# Designing an antibody against a DUF1805 domain-containing protein

An arginine on one of the target's helices stands out at this site, since both chains of the starting antibody reach it. The target is a DUF1805 domain-containing protein from a Micrarchaeota archaeon, and the binder is an Fv, a pair of heavy and light variable domains.

Target sequence: MREQERRFIEEVLGRVLMINIGNLPMFIYKSTKRPGYIVSYYLDISASDKVGDVAAVCGAVRSKEEFLRAKLIAVTSWAEKIGLKSGMQVKRAIKILEEYK

Starting design: VH: DVQLQESGPSLVKPSQTLSLTCSVTGDSIGIGDWSWIRKFPGNRLEYMGYVLLNGKIHYNPSLKSRISITRDTSKNQYYLDLNSVTTEDTATYYCANGVLTYWGQGTLVTVSA VL: DIVLTQSPATLSVTPGNSVSLSCRASQSIDNDLHWYQQKSHESPRLLIKFASTRDSGIPSRFSGSGSGTDFTLSINSVETEDFGMYFCQQDRSTIDTFGGGTKLEIK

Folding the sequences together gives this model.
Amino acid sequence: MREQERRFIEEVLGRVLMINIGNLPMFIYKSTKRPGYIVSYYLDISASDKVGDVAAVCGAVRSKEEFLRAKLIAVTSWAEKIGLKSGMQVKRAIKILEEYK
Amino acid sequence: DVQLQESGPSLVKPSQTLSLTCSVTGDSIGIGDWSWIRKFPGNRLEYMGYVLLNGKIHYNPSLKSRISITRDTSKNQYYLDLNSVTTEDTATYYCANGVLTYWGQGTLVTVSA
Amino acid sequence: DIVLTQSPATLSVTPGNSVSLSCRASQSIDNDLHWYQQKSHESPRLLIKFASTRDSGIPSRFSGSGSGTDFTLSINSVETEDFGMYFCQQDRSTIDTFGGGTKLEIK
């Protein structure tokens, strides 16, 4: 049944934060169970890696839907251990973040 | 208002390198991801590869040894080089953003002796 | 590699009638399936994202359904401006793939 997949997209879109921080919006998804997050453009991935975060960054996007379709440009070593990688779709990475362990 | 425009030669001889430029206006290429796609005669589309904002590149494995994607953020342009072309590389070439919502007009490149 | 198989290759329809276009994936892609329209001498235009969500400005006669491996684009009451090529595209893998396309033409 397709309803389960449609409901997942709707729930994720509702949890994506959009912050008009300046000229380019910032999009943030924070996992609901274990710590993990994905940020558009602004995240210093090296800093997140040093503090031990499960984290990833994608490029600049202009809507929540574009954020979900975006591809990760970098991930922390901690995120790699649970299966996140460069080139992965943000939506897929979110599903991994919500399901790991 | 993002706009993309392909430019380059319309005719390339076999064994040469096909080189195309995508000029982008209305957005900075240094903060986004950018793609090349081609459409063969017979309407088959092939995703060729993309460059991420940090400069990291992902190529279609079928093209890996022949393709190069580069960019010049000061000119707001990115480029496709396809080496050692054959007549099988005749196609309309498109540039597009990473999520494929903005496309160039396309440029037909014919590979012929 | 994720293969998308579109059928039929060509679909002839009289304006005013409704049609359905099929896209089948070689493995599950959940709802990471998007539909594009390409008219003659134009670039592709996004119609449907995430299998079923219309892009901004797309007429309501276009709708998408499906998940996993089987996806459908439906056009209710086809208009003359709808003739052209239709492609499905998946972006679940690192490198996107496209279906072979369906040509929608006037009967």

Numbering runs sequentially along each chain rather than following an antibody scheme. Every structure and binding outcome here is computed, not measured.

That arginine is target R69. It starts with a salt bridge to light D91, hydrogen bonds to light Y36 and Q89, and packing against light H34 and heavy V99. Nearby, target K71 pairs with light D96 and target K91 with light D32, while the heavy chain's CDR-H2 loop lies against target I73. Each trial alters the incumbent, meaning the best design so far, and is judged against it.

1. What happens to binding when the binder carries heavy D27->F + light D32->N? Predicted binding stays about level. Heavy F27 trades a salt bridge with target R62 for packing against target A60 and R62. Light N32 keeps the hydrogen bond to target Q89 but replaces the salt bridge to target K91 with a hydrogen bond. New packing may offset the lost charge pairs, and the starting design remains the incumbent.

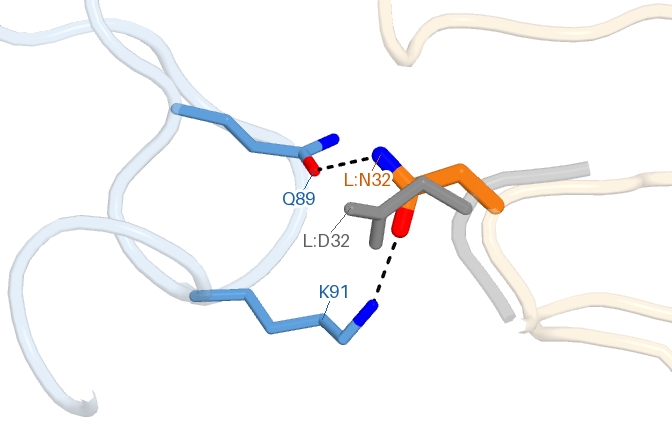
Light D32->N is shown beside target Q89 and K91, with the old side chain gray, the new one orange and the target's residues blue. Dashes in these pictures mark polar contacts in a single prediction; the text goes by what most predictions agree on, which may be fewer bonds.

2. Is heavy G98->L a gain or a loss for binding? A large gain, by prediction. The glycine in CDR-H3 has no lasting contact with the target, whereas leucine rests against target A70 and K71, and light D91 gains a backbone hydrogen bond to target K71. The nonpolar side chain probably fills space that glycine leaves empty. This variant becomes the incumbent.

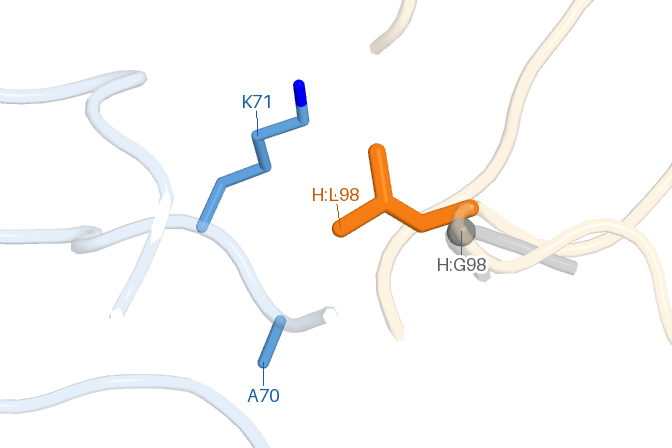
Heavy G98->L is shown with target A70 and K71.

3. Does heavy L53->M + heavy T101->G help or harm binding? It harms predicted binding. Methionine stays against target I73 but exchanges target G59 for Y41, and glycine gives up threonine's faint contact with target E66. Nearby, heavy L98 leaves target K71 and heavy V99 loses its backbone hydrogen bond to target R69. Glycine may loosen CDR-H3, though the two effects cannot be separated. Neither substitution is kept.

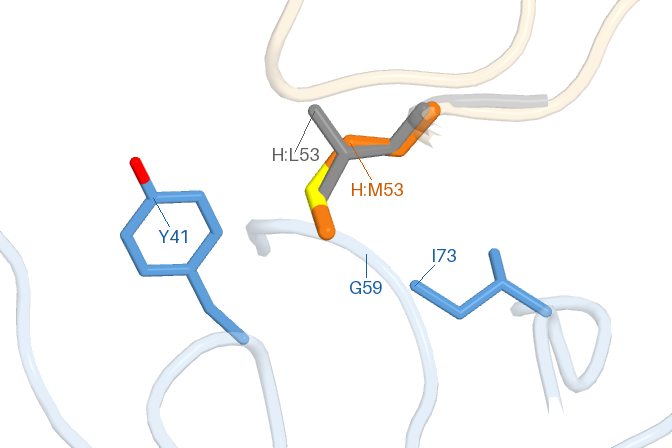
Heavy L53->M is shown with target Y41, G59 and I73.

4. Does light D32->S + light Q89->L improve binding, or is it a liability? It improves modelled binding. Serine gives up the salt bridge but hydrogen-bonds to target Q89 and K91, while leucine loses glutamine's hydrogen bond to target R69 and only grazes it. Light R92 also no longer sits close to the similarly charged target K91, which may ease repulsion. Both substitutions enter the incumbent and share the credit.

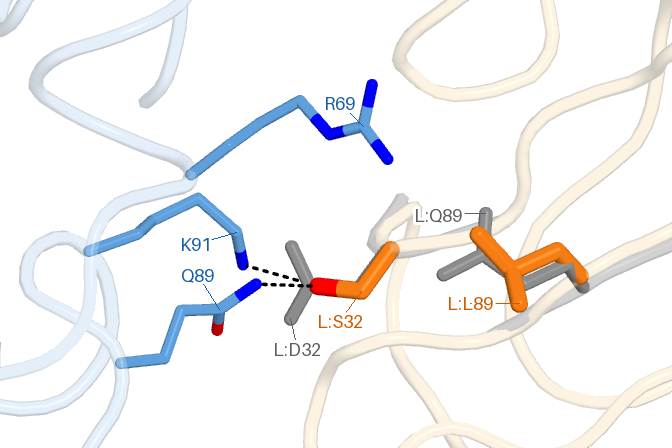
Light D32->S + light Q89->L is shown with target R69, Q89 and K91.

5. Does heavy Y50->R + light T94->N + light D96->E make this a weaker binder? Yes, far weaker in the prediction, with no reliable placement on the target. In the incumbent, heavy Y50 brushes target K71 and G87, light T94 lies against target G87, and light D96 forms a salt bridge with target K71. An arginine near that lysine could repel it, but there are no trustworthy new contacts to confirm this. The incumbent stands.

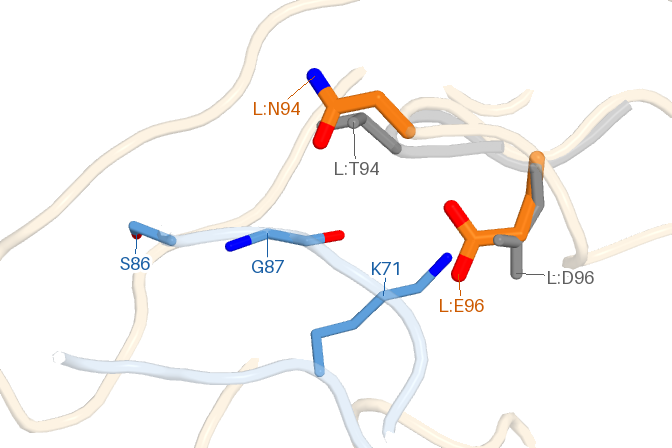
Light T94->N + light D96->E is laid onto the incumbent's pose beside target K71, S86 and G87.

6. What is the binding consequence of light N31->W + light S32->D? Reduced binding, as computed. Tryptophan keeps contact with target I9 and reaches target R6, but loses asparagine's hydrogen bond to target K91. Aspartate restores the salt bridge to target K91 while dropping the hydrogen bond to target Q89. Added bulk and charge seem not to repay the lost hydrogen bonds, and both substitutions are discarded.

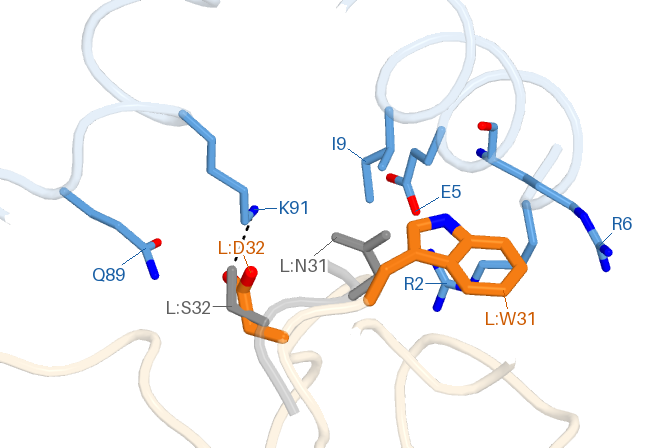
Light N31->W + light S32->D is shown with target R2, E5, R6, I9, Q89 and K91.

7. What happens to binding with heavy H58->Y? It is expected to stay level. Histidine hydrogen-bonds to target S86 and lies against target G87; tyrosine touches both and bonds to the backbone of target S86. One polar aromatic ring apparently does much the same job as the other, and the incumbent keeps histidine.

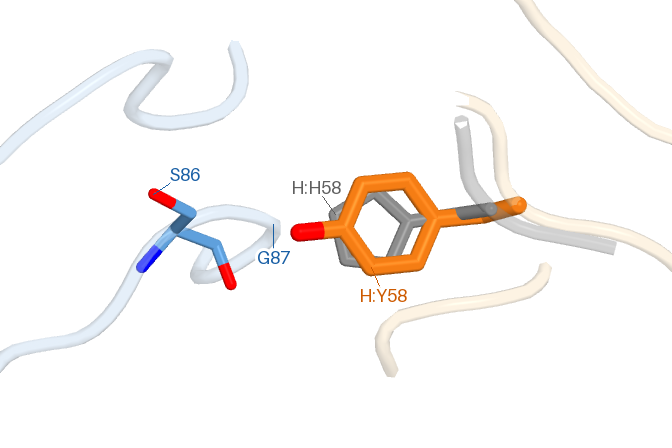
Heavy H58->Y is shown with target S86 and G87.

8. Would you call light D91->T + light R92->N a gain or a loss? A large predicted loss, leaving no dependable model of the complex. Light R92 touches target R92 despite their like charges, so a neutral replacement could plausibly relieve repulsion. However, light D91 supplies a salt bridge to target R69, which threonine cannot, and also hydrogen-bonds to target Q89. Removing that acid is the likelier cause, though this pair does not isolate it. Neither is kept.

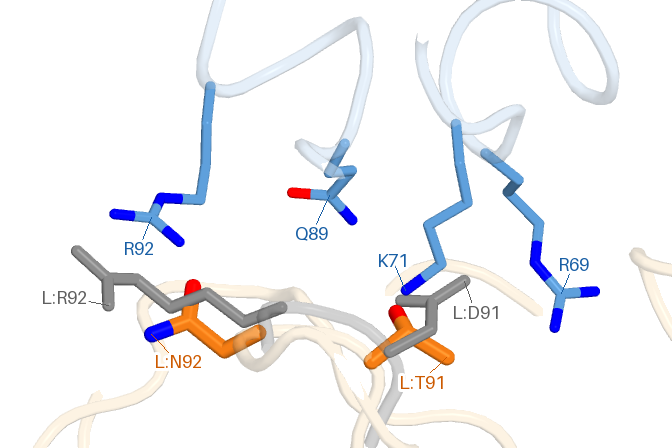
Light D91->T + light R92->N is laid onto the incumbent's pose beside target R69, K71, Q89 and R92.

9. Does heavy L52->F + heavy N54->D + heavy K56->M help or harm? It helps predicted binding. Where leucine touches only target I73, phenylalanine spreads across target G59, K71, L72 and I73. Aspartate rests against target I73 in place of asparagine's hydrogen bond to its backbone, and methionine exchanges lysine's contact with target S86 for a glancing one with target I73. Heavy D33 also takes over from heavy I31 at target A60. The broad ring looks well suited to this surface, but the gain belongs to the set, and all three join the incumbent.

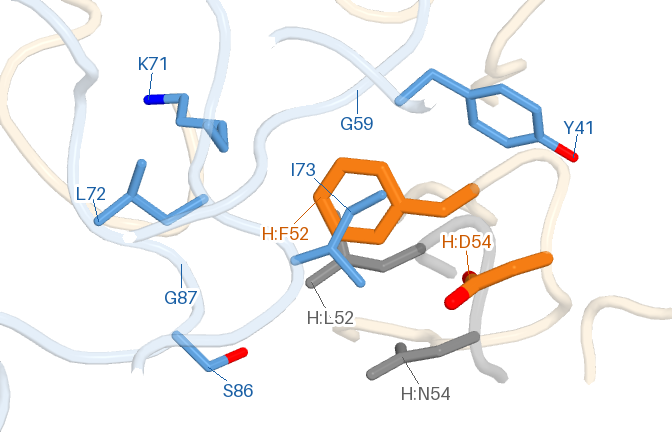
Heavy L52->F + heavy N54->D is shown with target Y41, G59, K71, L72, I73, S86 and G87.

10. Is light S52->L + light S93->Y an improvement or a liability? A liability, as modelled. Light S52 skims target M1, whereas leucine lies against target R6. Light Y93 keeps serine's hydrogen bond to target K71, which uses the binder's backbone. Its neighbours, light R92 and T94, lose hydrogen bonds to target R92 and G87 respectively, so the added bulk may disturb CDR-L3. Both serines stay.

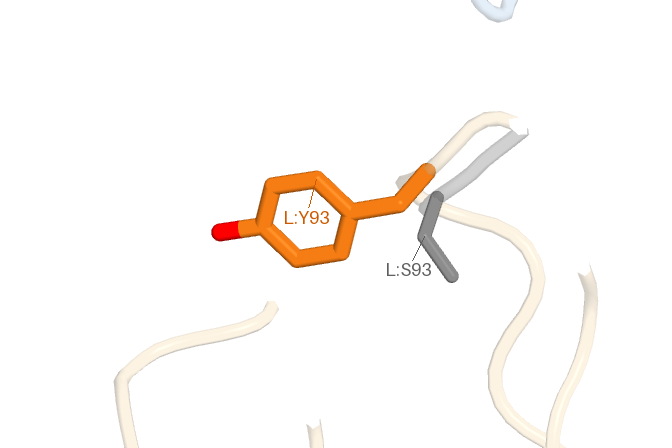
Light S93->Y is shown with no target residue near enough to be drawn.

11. Does light D91->K make the binder weaker? Yes, it is predicted to be far weaker, and no credible bound arrangement emerges. The aspartate pairs with target R69 and hydrogen-bonds to target Q89, while its backbone bonds to target K71 and Q89. Lysine would put a positive charge beside the arginine, probably turning attraction into repulsion. This lone substitution supports the reading of trial 8, and the aspartate stays.

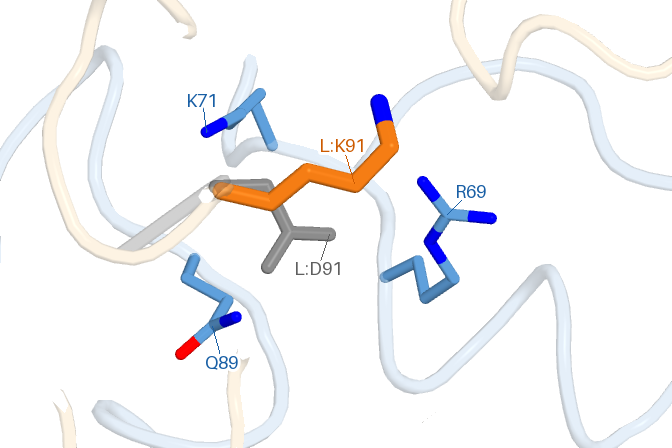
Light D91->K is laid onto the incumbent's pose beside target R69, K71 and Q89.

12. How would you sum up the effect of heavy F52->L? Reduced predicted binding. Leucine retains target I73 but loses target G59, K71 and L72, and heavy D33 hands its place at the target A60 backbone back to heavy I31. Because heavy D54 and M56 remain, this reversal shows that phenylalanine itself contributes, probably through its wider coverage. The incumbent keeps it.

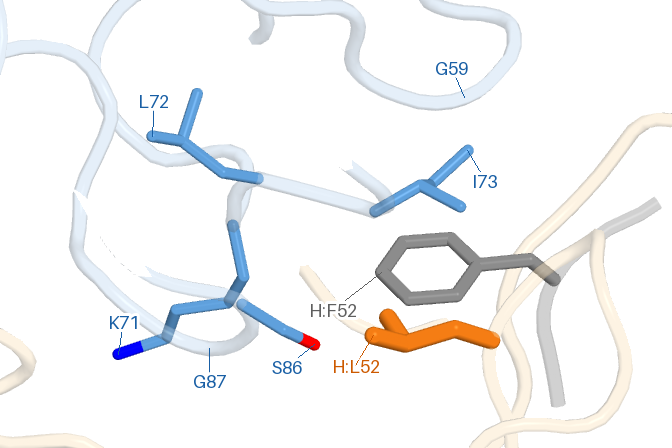
Heavy F52->L is shown with target G59, K71, L72, I73, S86 and G87.

13. What happens when the binder carries light S32->N? Binding is expected to deteriorate. Both side chains hydrogen-bond to target Q89 and K91, so the direct contacts do not explain the difference. Elsewhere, light R92 and T94 lose the same hydrogen bonds as in trial 10, suggesting that the larger side chain shifts the light chain's fit. Serine is retained.

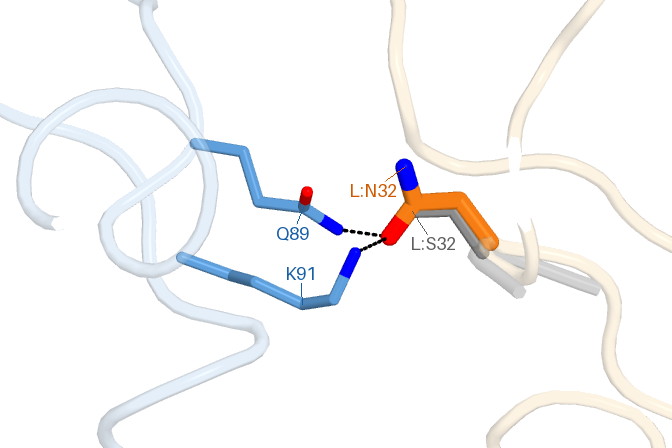
Light S32->N is shown with target Q89 and K91.

14. Is heavy M56->K + heavy V99->P + light T94->D a gain or a loss? A large computed loss, with the binder's position too uncertain to read new contacts. Heavy M56 only brushes target I73, and earlier incumbents tolerate lysine there, so suspicion falls on the others. Proline could distort the backbone through which heavy V99 bonds to target R69 and upset its packing against target E66 and R69. Aspartate adds charge where light T94 bonds to the target G87 backbone. None is carried forward.

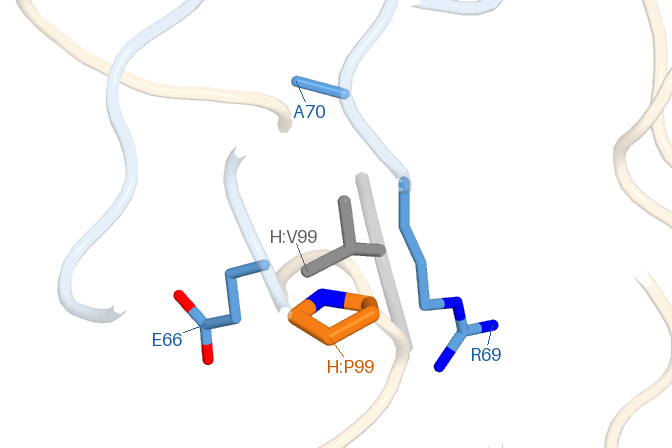
Heavy V99->P is laid onto the incumbent's pose beside target E66, R69 and A70.

15. Does heavy Y50->F + heavy L53->V + heavy D54->W help or harm? Neither, really, in the prediction. Heavy F50 touches target K71 more lightly than tyrosine does, valine preserves the contact with target Y41, and tryptophan adds target V57 to I73. Heavy D33 and F52 both leave target G59, so gains and losses may cancel. The incumbent is unchanged.

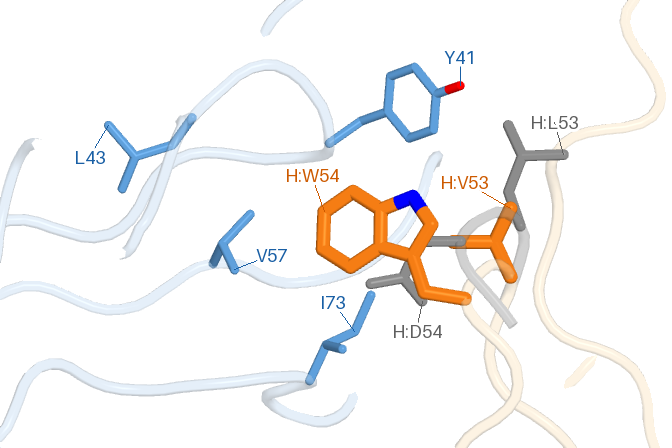
Heavy D54->W + heavy L53->V is shown with target Y41, L43, V57 and I73.

16. Does heavy I31->L + light N31->E improve binding, or is it a liability? Neither; it is modelled as neutral. Leucine meets target Y41, giving up isoleucine's contact with target L24 and backbone hydrogen bond to target R62. Glutamate stays against target I9 and turns the hydrogen bond with target K91 into a salt bridge. That may balance the heavy chain's losses, which include the hold of heavy D33 on target G59 and A60. Neither is adopted.

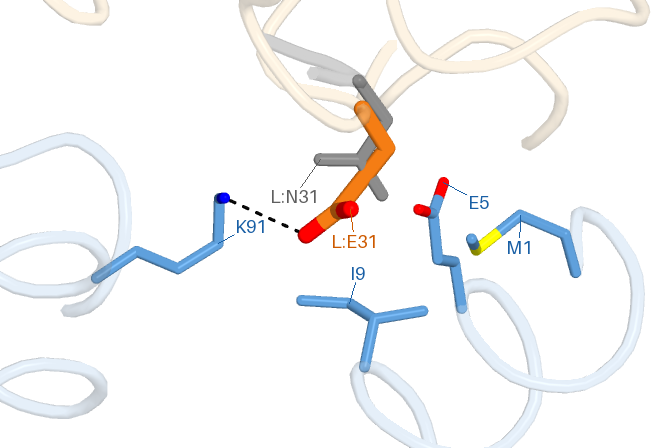
Light N31->E is shown with target M1, E5, I9 and K91.

17. Does heavy I31->G + heavy F52->M + light S32->E make a weaker binder? Yes, a far weaker one by prediction. Glycine scarcely reaches target L24 and A60 and lacks the backbone bond to target R62. Methionine keeps target K71 and I73 but loses target G59 and L72. Glutamate still bonds to target Q89 and forms a salt bridge with target K91, apparently too little to offset the thinner packing. No single substitution can be blamed, and the incumbent stands.

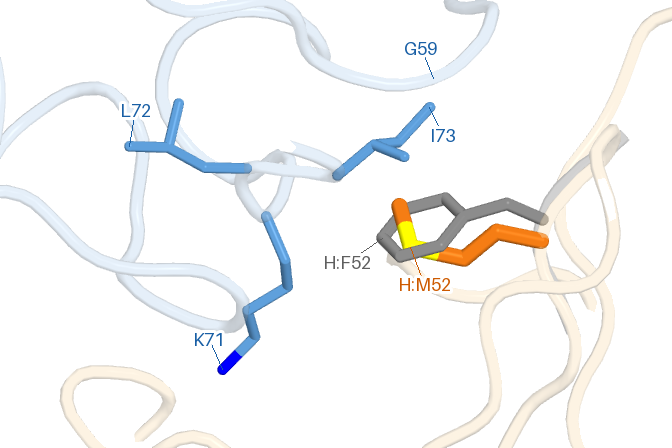
Heavy F52->M is shown with target G59, K71, L72 and I73.

The best design overall comes from trial 9 and carries heavy L52->F + heavy N54->D + heavy K56->M + heavy G98->L + light D32->S + light Q89->L. Its interface is confidently modelled, and it is predicted to bind far better than the starting design.

Final design: VH: DVQLQESGPSLVKPSQTLSLTCSVTGDSIGIGDWSWIRKFPGNRLEYMGYVFLDGMIHYNPSLKSRISITRDTSKNQYYLDLNSVTTEDTATYYCANLVLTYWGQGTLVTVSA VL: DIVLTQSPATLSVTPGNSVSLSCRASQSIDNSLHWYQQKSHESPRLLIKFASTRDSGIPSRFSGSGSGTDFTLSINSVETEDFGMYFCLQDRSTIDTFGGGTKLEIK

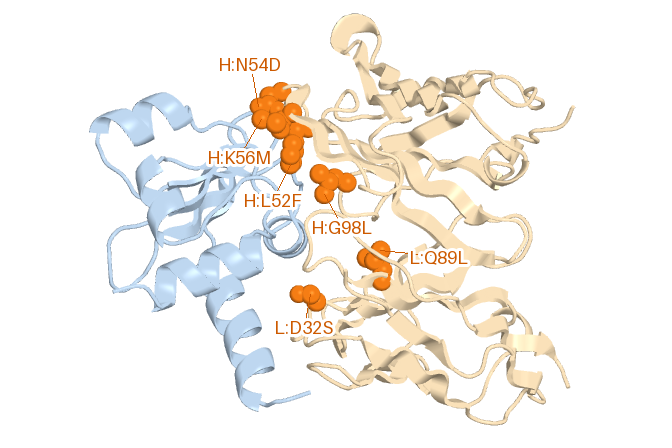
The whole final complex is shown with the target pale blue, the binder pale orange and the side chains that differ from the start as orange spheres.

Against this target, the predictions favor an acid at light 91 facing target R69, a nonpolar side chain such as leucine at heavy 98 against target K71, and a broad aromatic ring at heavy 52 spanning target G59 and K71 to I73. At light 32 they favor a small, neutral serine bonding to target Q89 and K91. Each of these positions is supported by a single substitution. The case for keeping heavy Y50 and light D96 at target K71, heavy V99 at target R69 and light T94 at target G87 is less direct, since they change only in groups.

The predictions tolerate tyrosine at heavy 58 and, in combination, varied side chains at heavy 27 and 54. They disfavor a positive charge at light 91, loss of the ring at heavy 52 and larger residues at light 32, even in variants that gain a salt bridge there. More tentatively, they disfavor proline at heavy 99, glycine at heavy 101 and extra bulk at light 52 and 93.